# Fitting a minibinder to a cupin surface

The surface the binder covers is a largely hydrophobic stretch of β-strands, edged by loops, on a quercetin dioxygenase-like cupin family protein from Amorphus. The 89-residue binder meets it mainly with helices 3 and 4.

Target sequence: MAGLSVTLDETTWHPWEDPEQGRDDRVSWTTVFPEHLAPVVGIADIDPGGALPRHYHAPVEIYHVIEGVGEVEIAGEIHSLREGVTAYVPANAWHETRNTGEGPLRILYFFPEARFEDVDYHFR

Starting binder: HRTRAELNTPAARRRRRRLYERFSQLLGENSVEGMLAMVRLLRNLGYSEAKIRRIARPVAAVAFAPAGLSDEQLDELITMLVEEVAAEQ

Modelled complex:
Amino acid sequence: MAGLSVTLDETTWHPWEDPEQGRDDRVSWTTVFPEHLAPVVGIADIDPGGALPRHYHAPVEIYHVIEGVGEVEIAGEIHSLREGVTAYVPANAWHETRNTGEGPLRILYFFPEARFEDVDYHFR
Amino acid sequence: HRTRAELNTPAARRRRRRLYERFSQLLGENSVEGMLAMVRLLRNLGYSEAKIRRIARPVAAVAFAPAGLSDEQLDELITMLVEEVAAEQ
């Protein structure tokens, strides 16, 4: 596939919502290749005190911390997050990401092997 | 330092096309397109080229660890991605 150019005329941010847990205005996210193209890349912004609740999904995921301070728990082990940290989330590993700082926590996320429509989030 | 015009000469385009084809063979076309999408996203959010390189390089190193790219190959990949996106403007 030669030269596919994806133009993002406007980056659209979405609040984090879960039908069971409701809405958390402290978490927002955006995605470049939603649902029909792989791989998936996007940004998650977490305000102080916010968290991406504990969950797992089949595809592996890579986080890169663009800005901020926080923690990610992956398969029961807590890892510190700060600018420049790159984290690997194994397939089906439980993980939770928390902003532990006083400023925004901005994380690039990348699913190198999956389309977004194929990422099925499990909270229990 | 490189201008958009310098990046869009026929020679520059041929060089990047050859690199694109080589990395598509090593990593898979979808992998290279995903990295291009990442660089475009970061550019659209206003990050400098220097910051984009600092983000994209470690992500590529982790994502494509099984391919065993040398440091030189990683640098070449990241430069090709950044130049392609810069040439699009």

Every structure and outcome here comes from computer prediction, with nothing measured. Each design is compared with the parent sequence, the best so far, and all replacements are in the binder.

## M38→F

What happens when helix 3 takes an aromatic ring through M38→F?

Result: The modelled interface deteriorates sharply. M38 rests against target V41, L108 and F110, whereas the new design finds no reliable placement. A broad, rigid ring probably cannot fit where flexible methionine does.

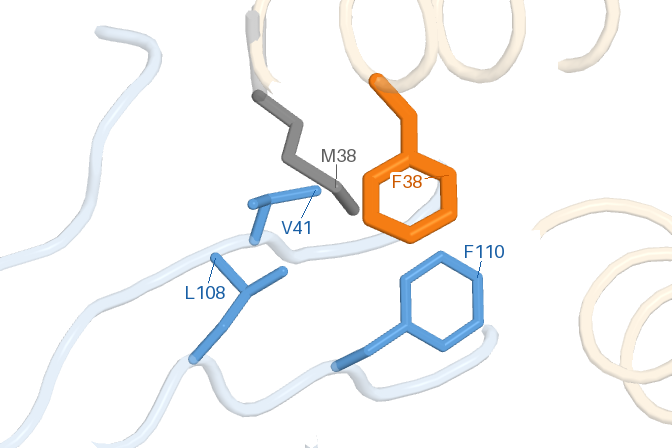
M38→F beside target V41, L108 and F110, with the old side chain gray, the new one orange and target residues blue. Dashes in these pictures mark polar contacts in a single prediction; the discussion ignores those that don't recur across predictions.

## E29→P/L42→F

How does helix 3 take E29→P/L42→F?

Result: The design scores far below the parent sequence. E29 has no lasting contact, L42 lies against target L108, and with both replaced the docking is uncertain. Backbone strain or crowding could be responsible.

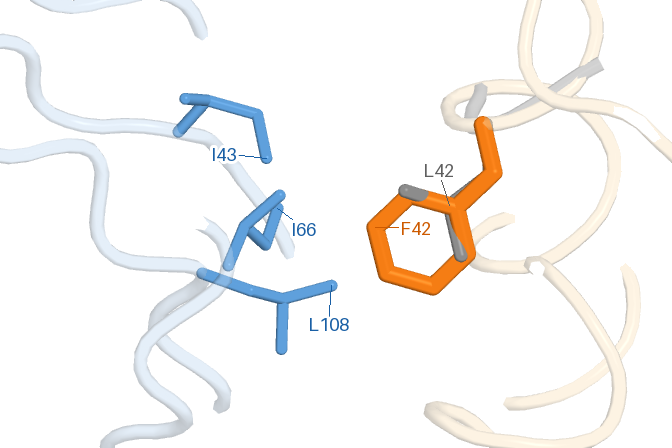
L42→F, overlaid on the parent's pose, with target I43, I66 and L108.

## A37→G/M38→I

What follows from A37→G/M38→I, neighbours in helix 3?

Result: The modelled interface improves, and this becomes the parent sequence. I38 keeps methionine's partners, target V41, L108 and F110. A37 pressed on target F33, while G37 only grazes that area.

Binder R40 gains a hydrogen bond to target S5 and binder A63 reaches target I62, while binder L42 and L45 leave target L108 and I43. More compact residues may let the helix settle differently, but neither replacement can be credited alone.

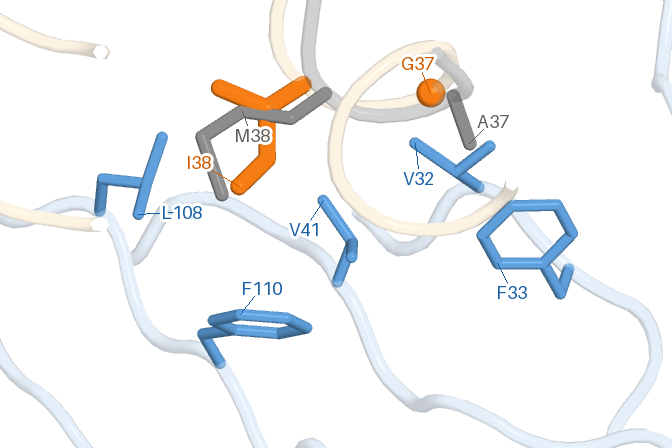
A37→G/M38→I with target V32, F33, V41, L108 and F110.

## G34→F

Is there room in helix 3 for G34→F?

Result: The design falls far below its parent. G34 lightly brushes target F33, P39, V41 and F110; with phenylalanine, no dependable complex emerges. The helix probably passes too close here to admit a ring.

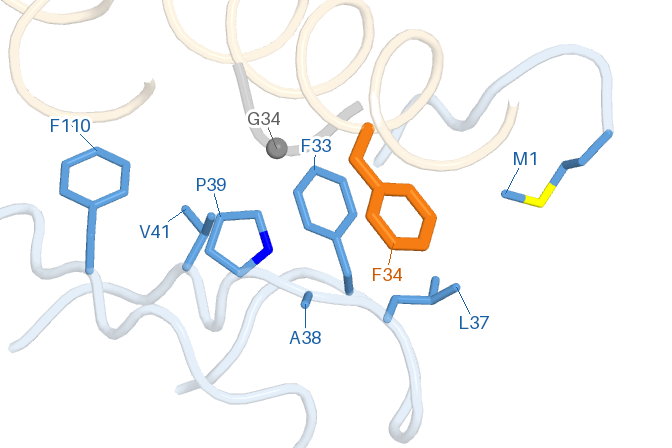
G34→F among target F33, P39, V41 and F110.

## N44→A

What does trimming a helix 3 amide, N44→A, do?

Result: The modelled interface deteriorates greatly. N44 hydrogen-bonds to the backbone of target L8, which alanine's methyl cannot do; it merely skims target V6 and T7. Despite new packing nearby, the hydrogen bonds from binder R40 and Y47 to target S5 and R106 also vanish. The amide may hold this edge in register.

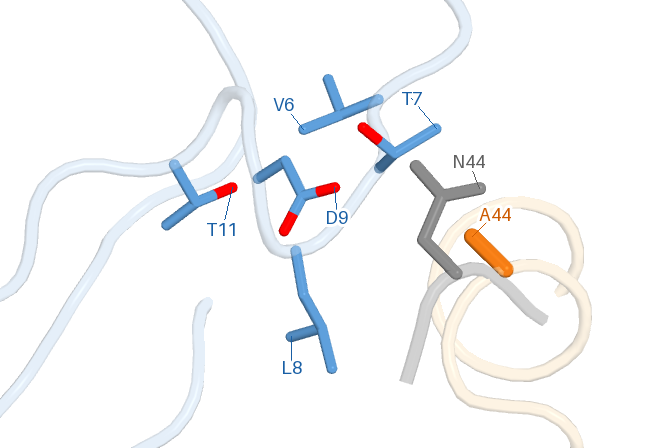
N44→A with target V6, T7, L8, D9 and T11.

## G37→L/R54→N

How does G37→L/R54→N, spanning helices 3 and 4, fare?

Result: It scores far below the parent sequence. L37 meets target L4 instead of glycine's neighbours, and N54 loses arginine's faint contact with target H64. The binder shifts, breaking its hydrogen bonds to target S5 and L8. Leucine's bulk may displace it, though the two replacements are not separated.

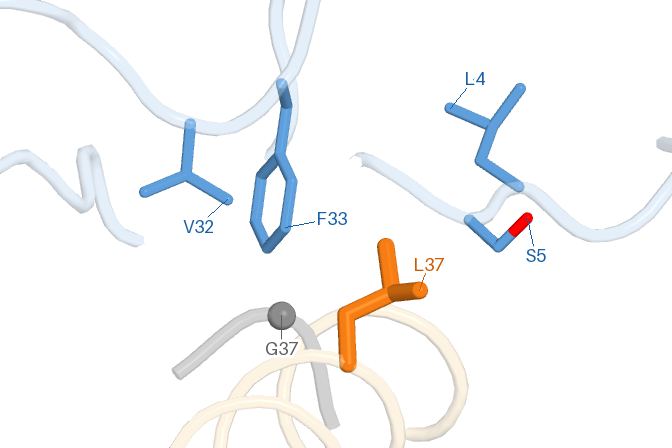
G37→L with target L4, S5, V32 and F33.

## P58→A

What if helix 4 exchanges its proline, P58→A?

Result: A large deterioration follows. P58 just touches target H64 and T86; A58 grazes target I62 in a different binding arrangement. Such light contacts explain little, but proline may shape the helix to suit this surface.

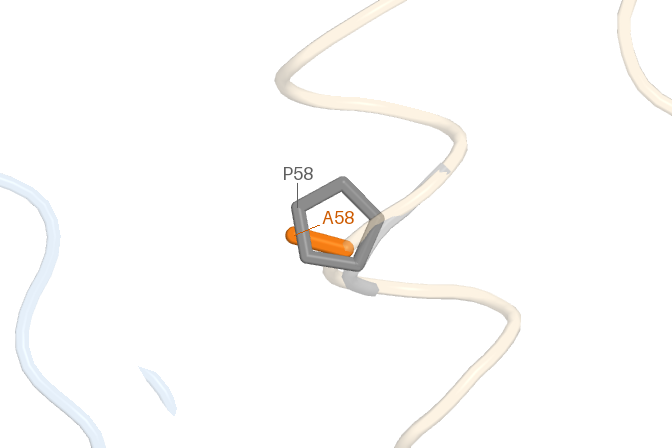
P58→A, with the old binder overlaid on the new pose and no target residue near enough to draw.

## I55→L

Does swapping isomers in helix 4, I55→L, matter?

Result: The modelled interface deteriorates severely. I55 nestles against target H64 and I66, while the leucine design has no convincing placement. With size unchanged, the position of the branch probably matters.

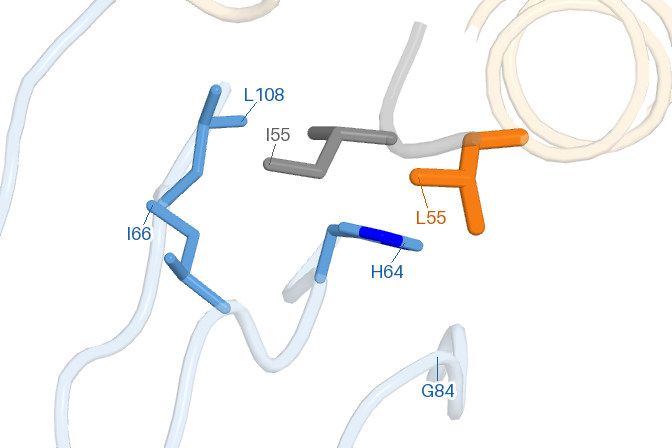
I55→L with target H64, I66, G84 and L108.

## L45→R

What does a positive charge in helix 3, L45→R, bring?

Result: The design scores well below its parent, a large drop. L45 lies against target T11; R45 reaches target I43 but brings its charge near target R106, suggesting repulsion. The hydrogen bonds to target S5 and L8 disappear, as does binder I55's contact with target I66.

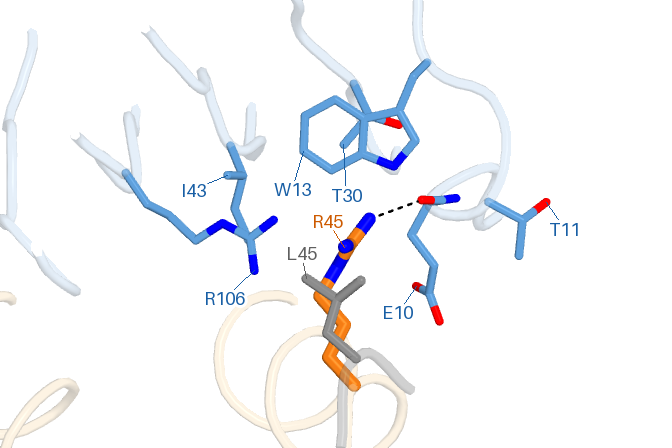
L45→R with target T11, W13, I43 and R106.

## N30→Q/V62→F

What comes of enlarging a residue in each helix, N30→Q/V62→F?

Result: The modelled interface is much poorer. N30 sits against target A38, and binder V62 against target I62, T86 and Y88; the new design cannot be placed with confidence. The ring may overfill valine's site, but glutamine could also contribute.

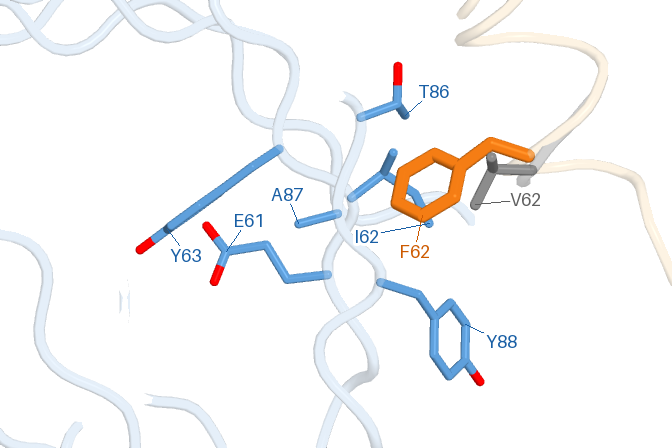
V62→F, overlaid on the parent's pose, with target I62, T86 and Y88.

## N44→R/F64→L

And what of N44→R/F64→L, in helices 3 and 4?

Result: This pair scores far below the parent sequence. N44 bonds to the backbone of target L8 and F64 leans on target F110; without them, the docking becomes uncertain. Arginine may be too long to stand in for the amide, though leucine's share is unknown.

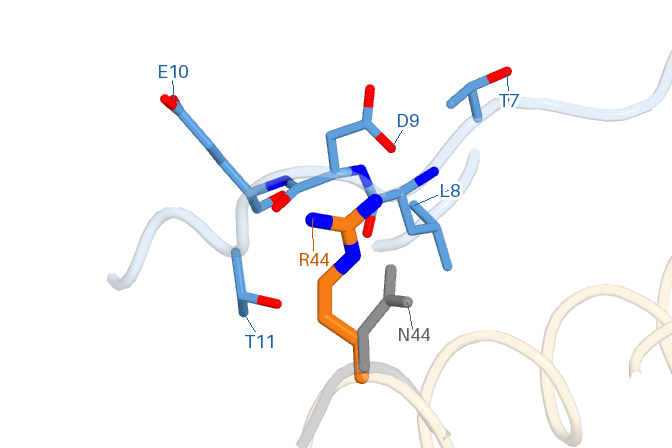
N44→R, overlaid on the parent's pose, with target T7, L8, D9 and T11.

## S31→P

How does a proline early in helix 3, S31→P, fare?

Result: The design scores above the parent sequence and replaces it. S31 has no steady partner, whereas P31 fits against target P112 and E113. Proline often suits a helix's first turn, and its ring offers a nonpolar surface to this target loop. That apparently outweighs losing binder R40's bond to target S5 and binder F64's contact with target F110.

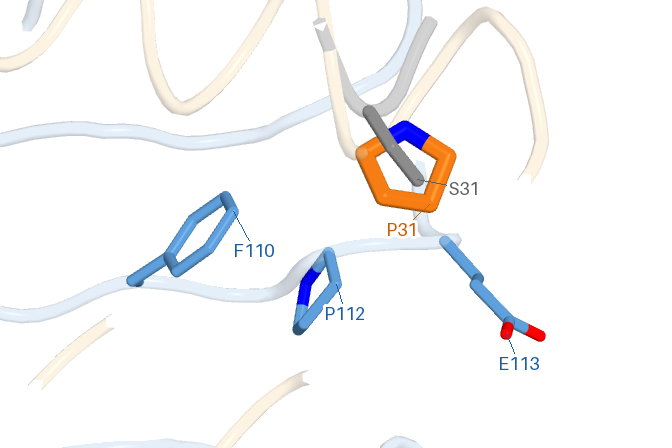
S31→P with target F110, P112 and E113.

## E33→R/Y47→W

What does E33→R/Y47→W do in helix 3 and the following loop?

Result: The modelled interface deteriorates heavily, leaving no trustworthy arrangement. Binder E33 only brushes target F33 and P39, but Y47 lies on target I66 and hydrogen-bonds to target R106. Tryptophan lacks tyrosine's hydroxyl, a plausible cause, although the charge reversal may matter too.

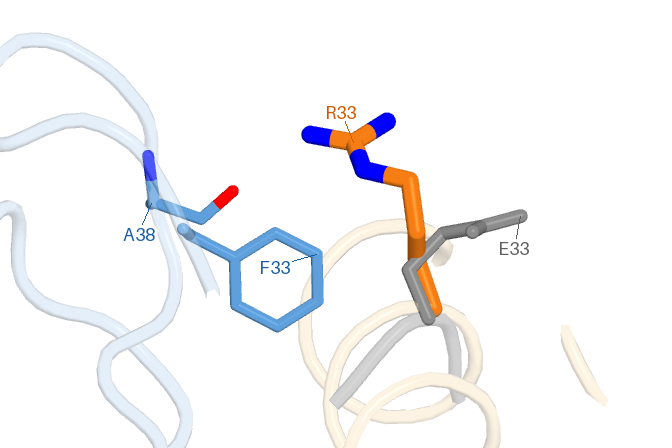
E33→R, overlaid on the parent's pose, with target F33 and A38.

## N30→P

What about a proline next to P31, N30→P?

Result: The design lands far below its parent. N30's packing against target A38 gives way to glancing contacts with target H36, L37 and A38. Consecutive prolines may constrain the start of the helix awkwardly.

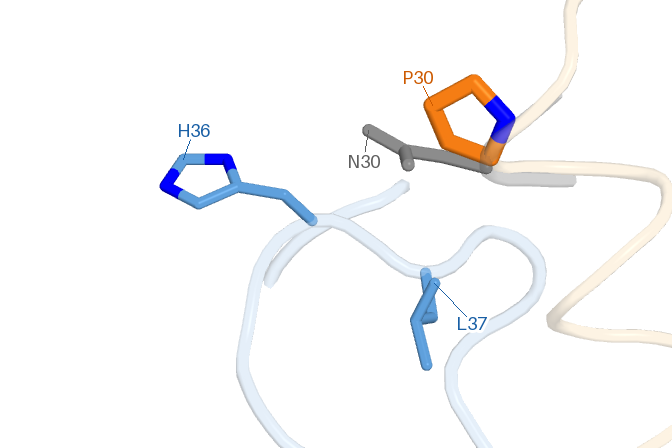
N30→P, with the old binder overlaid on the new pose, near target H36 and L37.

## N30→P/L45→Q

How do N30→P/L45→Q behave together in helix 3?

Result: The modelled interface deteriorates steeply. P30 does rest on target A38 here, so that contact alone is not enough. Q45 gives up leucine's packing on target T11 and scarcely reaches target R106. Since N30→P is costly alone, glutamine's effect is unclear.

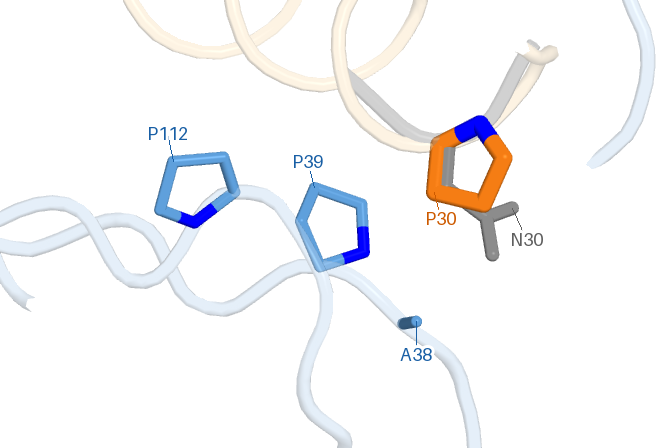
N30→P with target A38, P39 and P112.

## N30→L

What does a hydrophobic residue of similar size, N30→L, do?

Result: It scores far below the parent sequence. L30 trades target A38 for P39, E113 and A114, and binder L45 regains target I43. These contacts do not explain the drop. Asparagine often caps helices, a role that leucine, proline and glutamine all fill poorly.

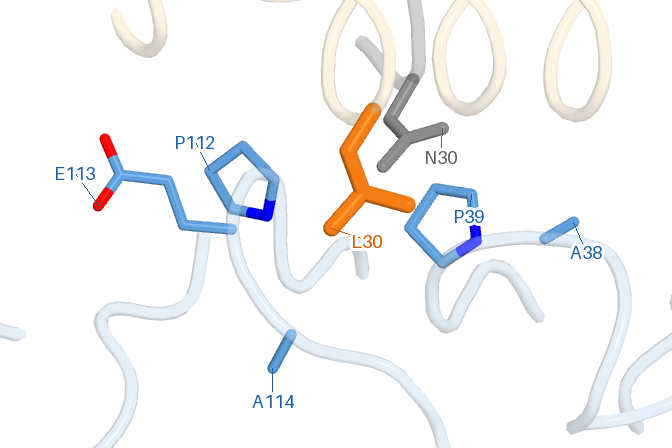
N30→L with target A38, P39, P112, E113 and A114.

## The resulting binder

The best design carries S31→P/A37→G/M38→I. It scores above the start, and its interface is predicted with confidence.

Final binder: HRTRAELNTPAARRRRRRLYERFSQLLGENPVEGMLGIVRLLRNLGYSEAKIRRIARPVAAVAFAPAGLSDEQLDELITMLVEEVAAEQ

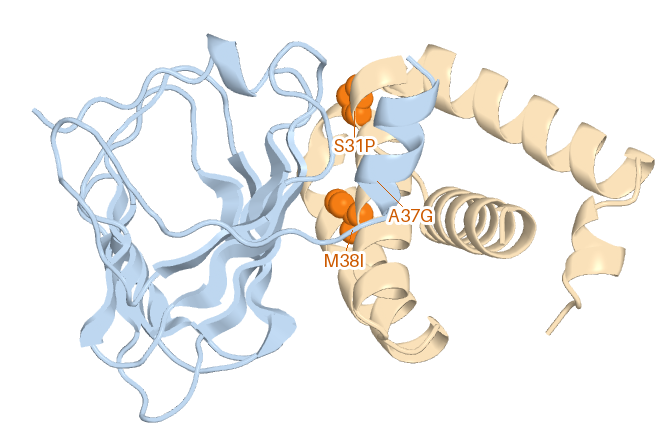
The final complex, with the target pale blue, the binder pale orange and side chains that differ from the start as orange spheres.

## What this target wants

The predictions favor a closely fitted hydrophobic centre. On helix 3, binder M35 and I38 cover target F110, I38 also meets target V41 and L108, and binder L41 covers target V32, G42 and I43. On helix 4, binder I55, V59, V62 and A63 supply aliphatic side chains to target H64, I66, I62, T86, Y88 and F110.

At the edges, they favor binder P31 against target P112 and E113, asparagine at 30 and 44, and leucine at 45 beside target T11. The best design also retains binder Y47's hydrogen bond to target R106 and binder K51's salt bridge to target E83.

They favor keeping binder positions 34 and probably 37 small, with isoleucine at 55 and proline at 58. They weigh against phenylalanine at 34 or 38 and positive charge at 45, near target R106. Larger rings at 42, 47 and 62 also look unfavorable, though each appears only alongside another replacement.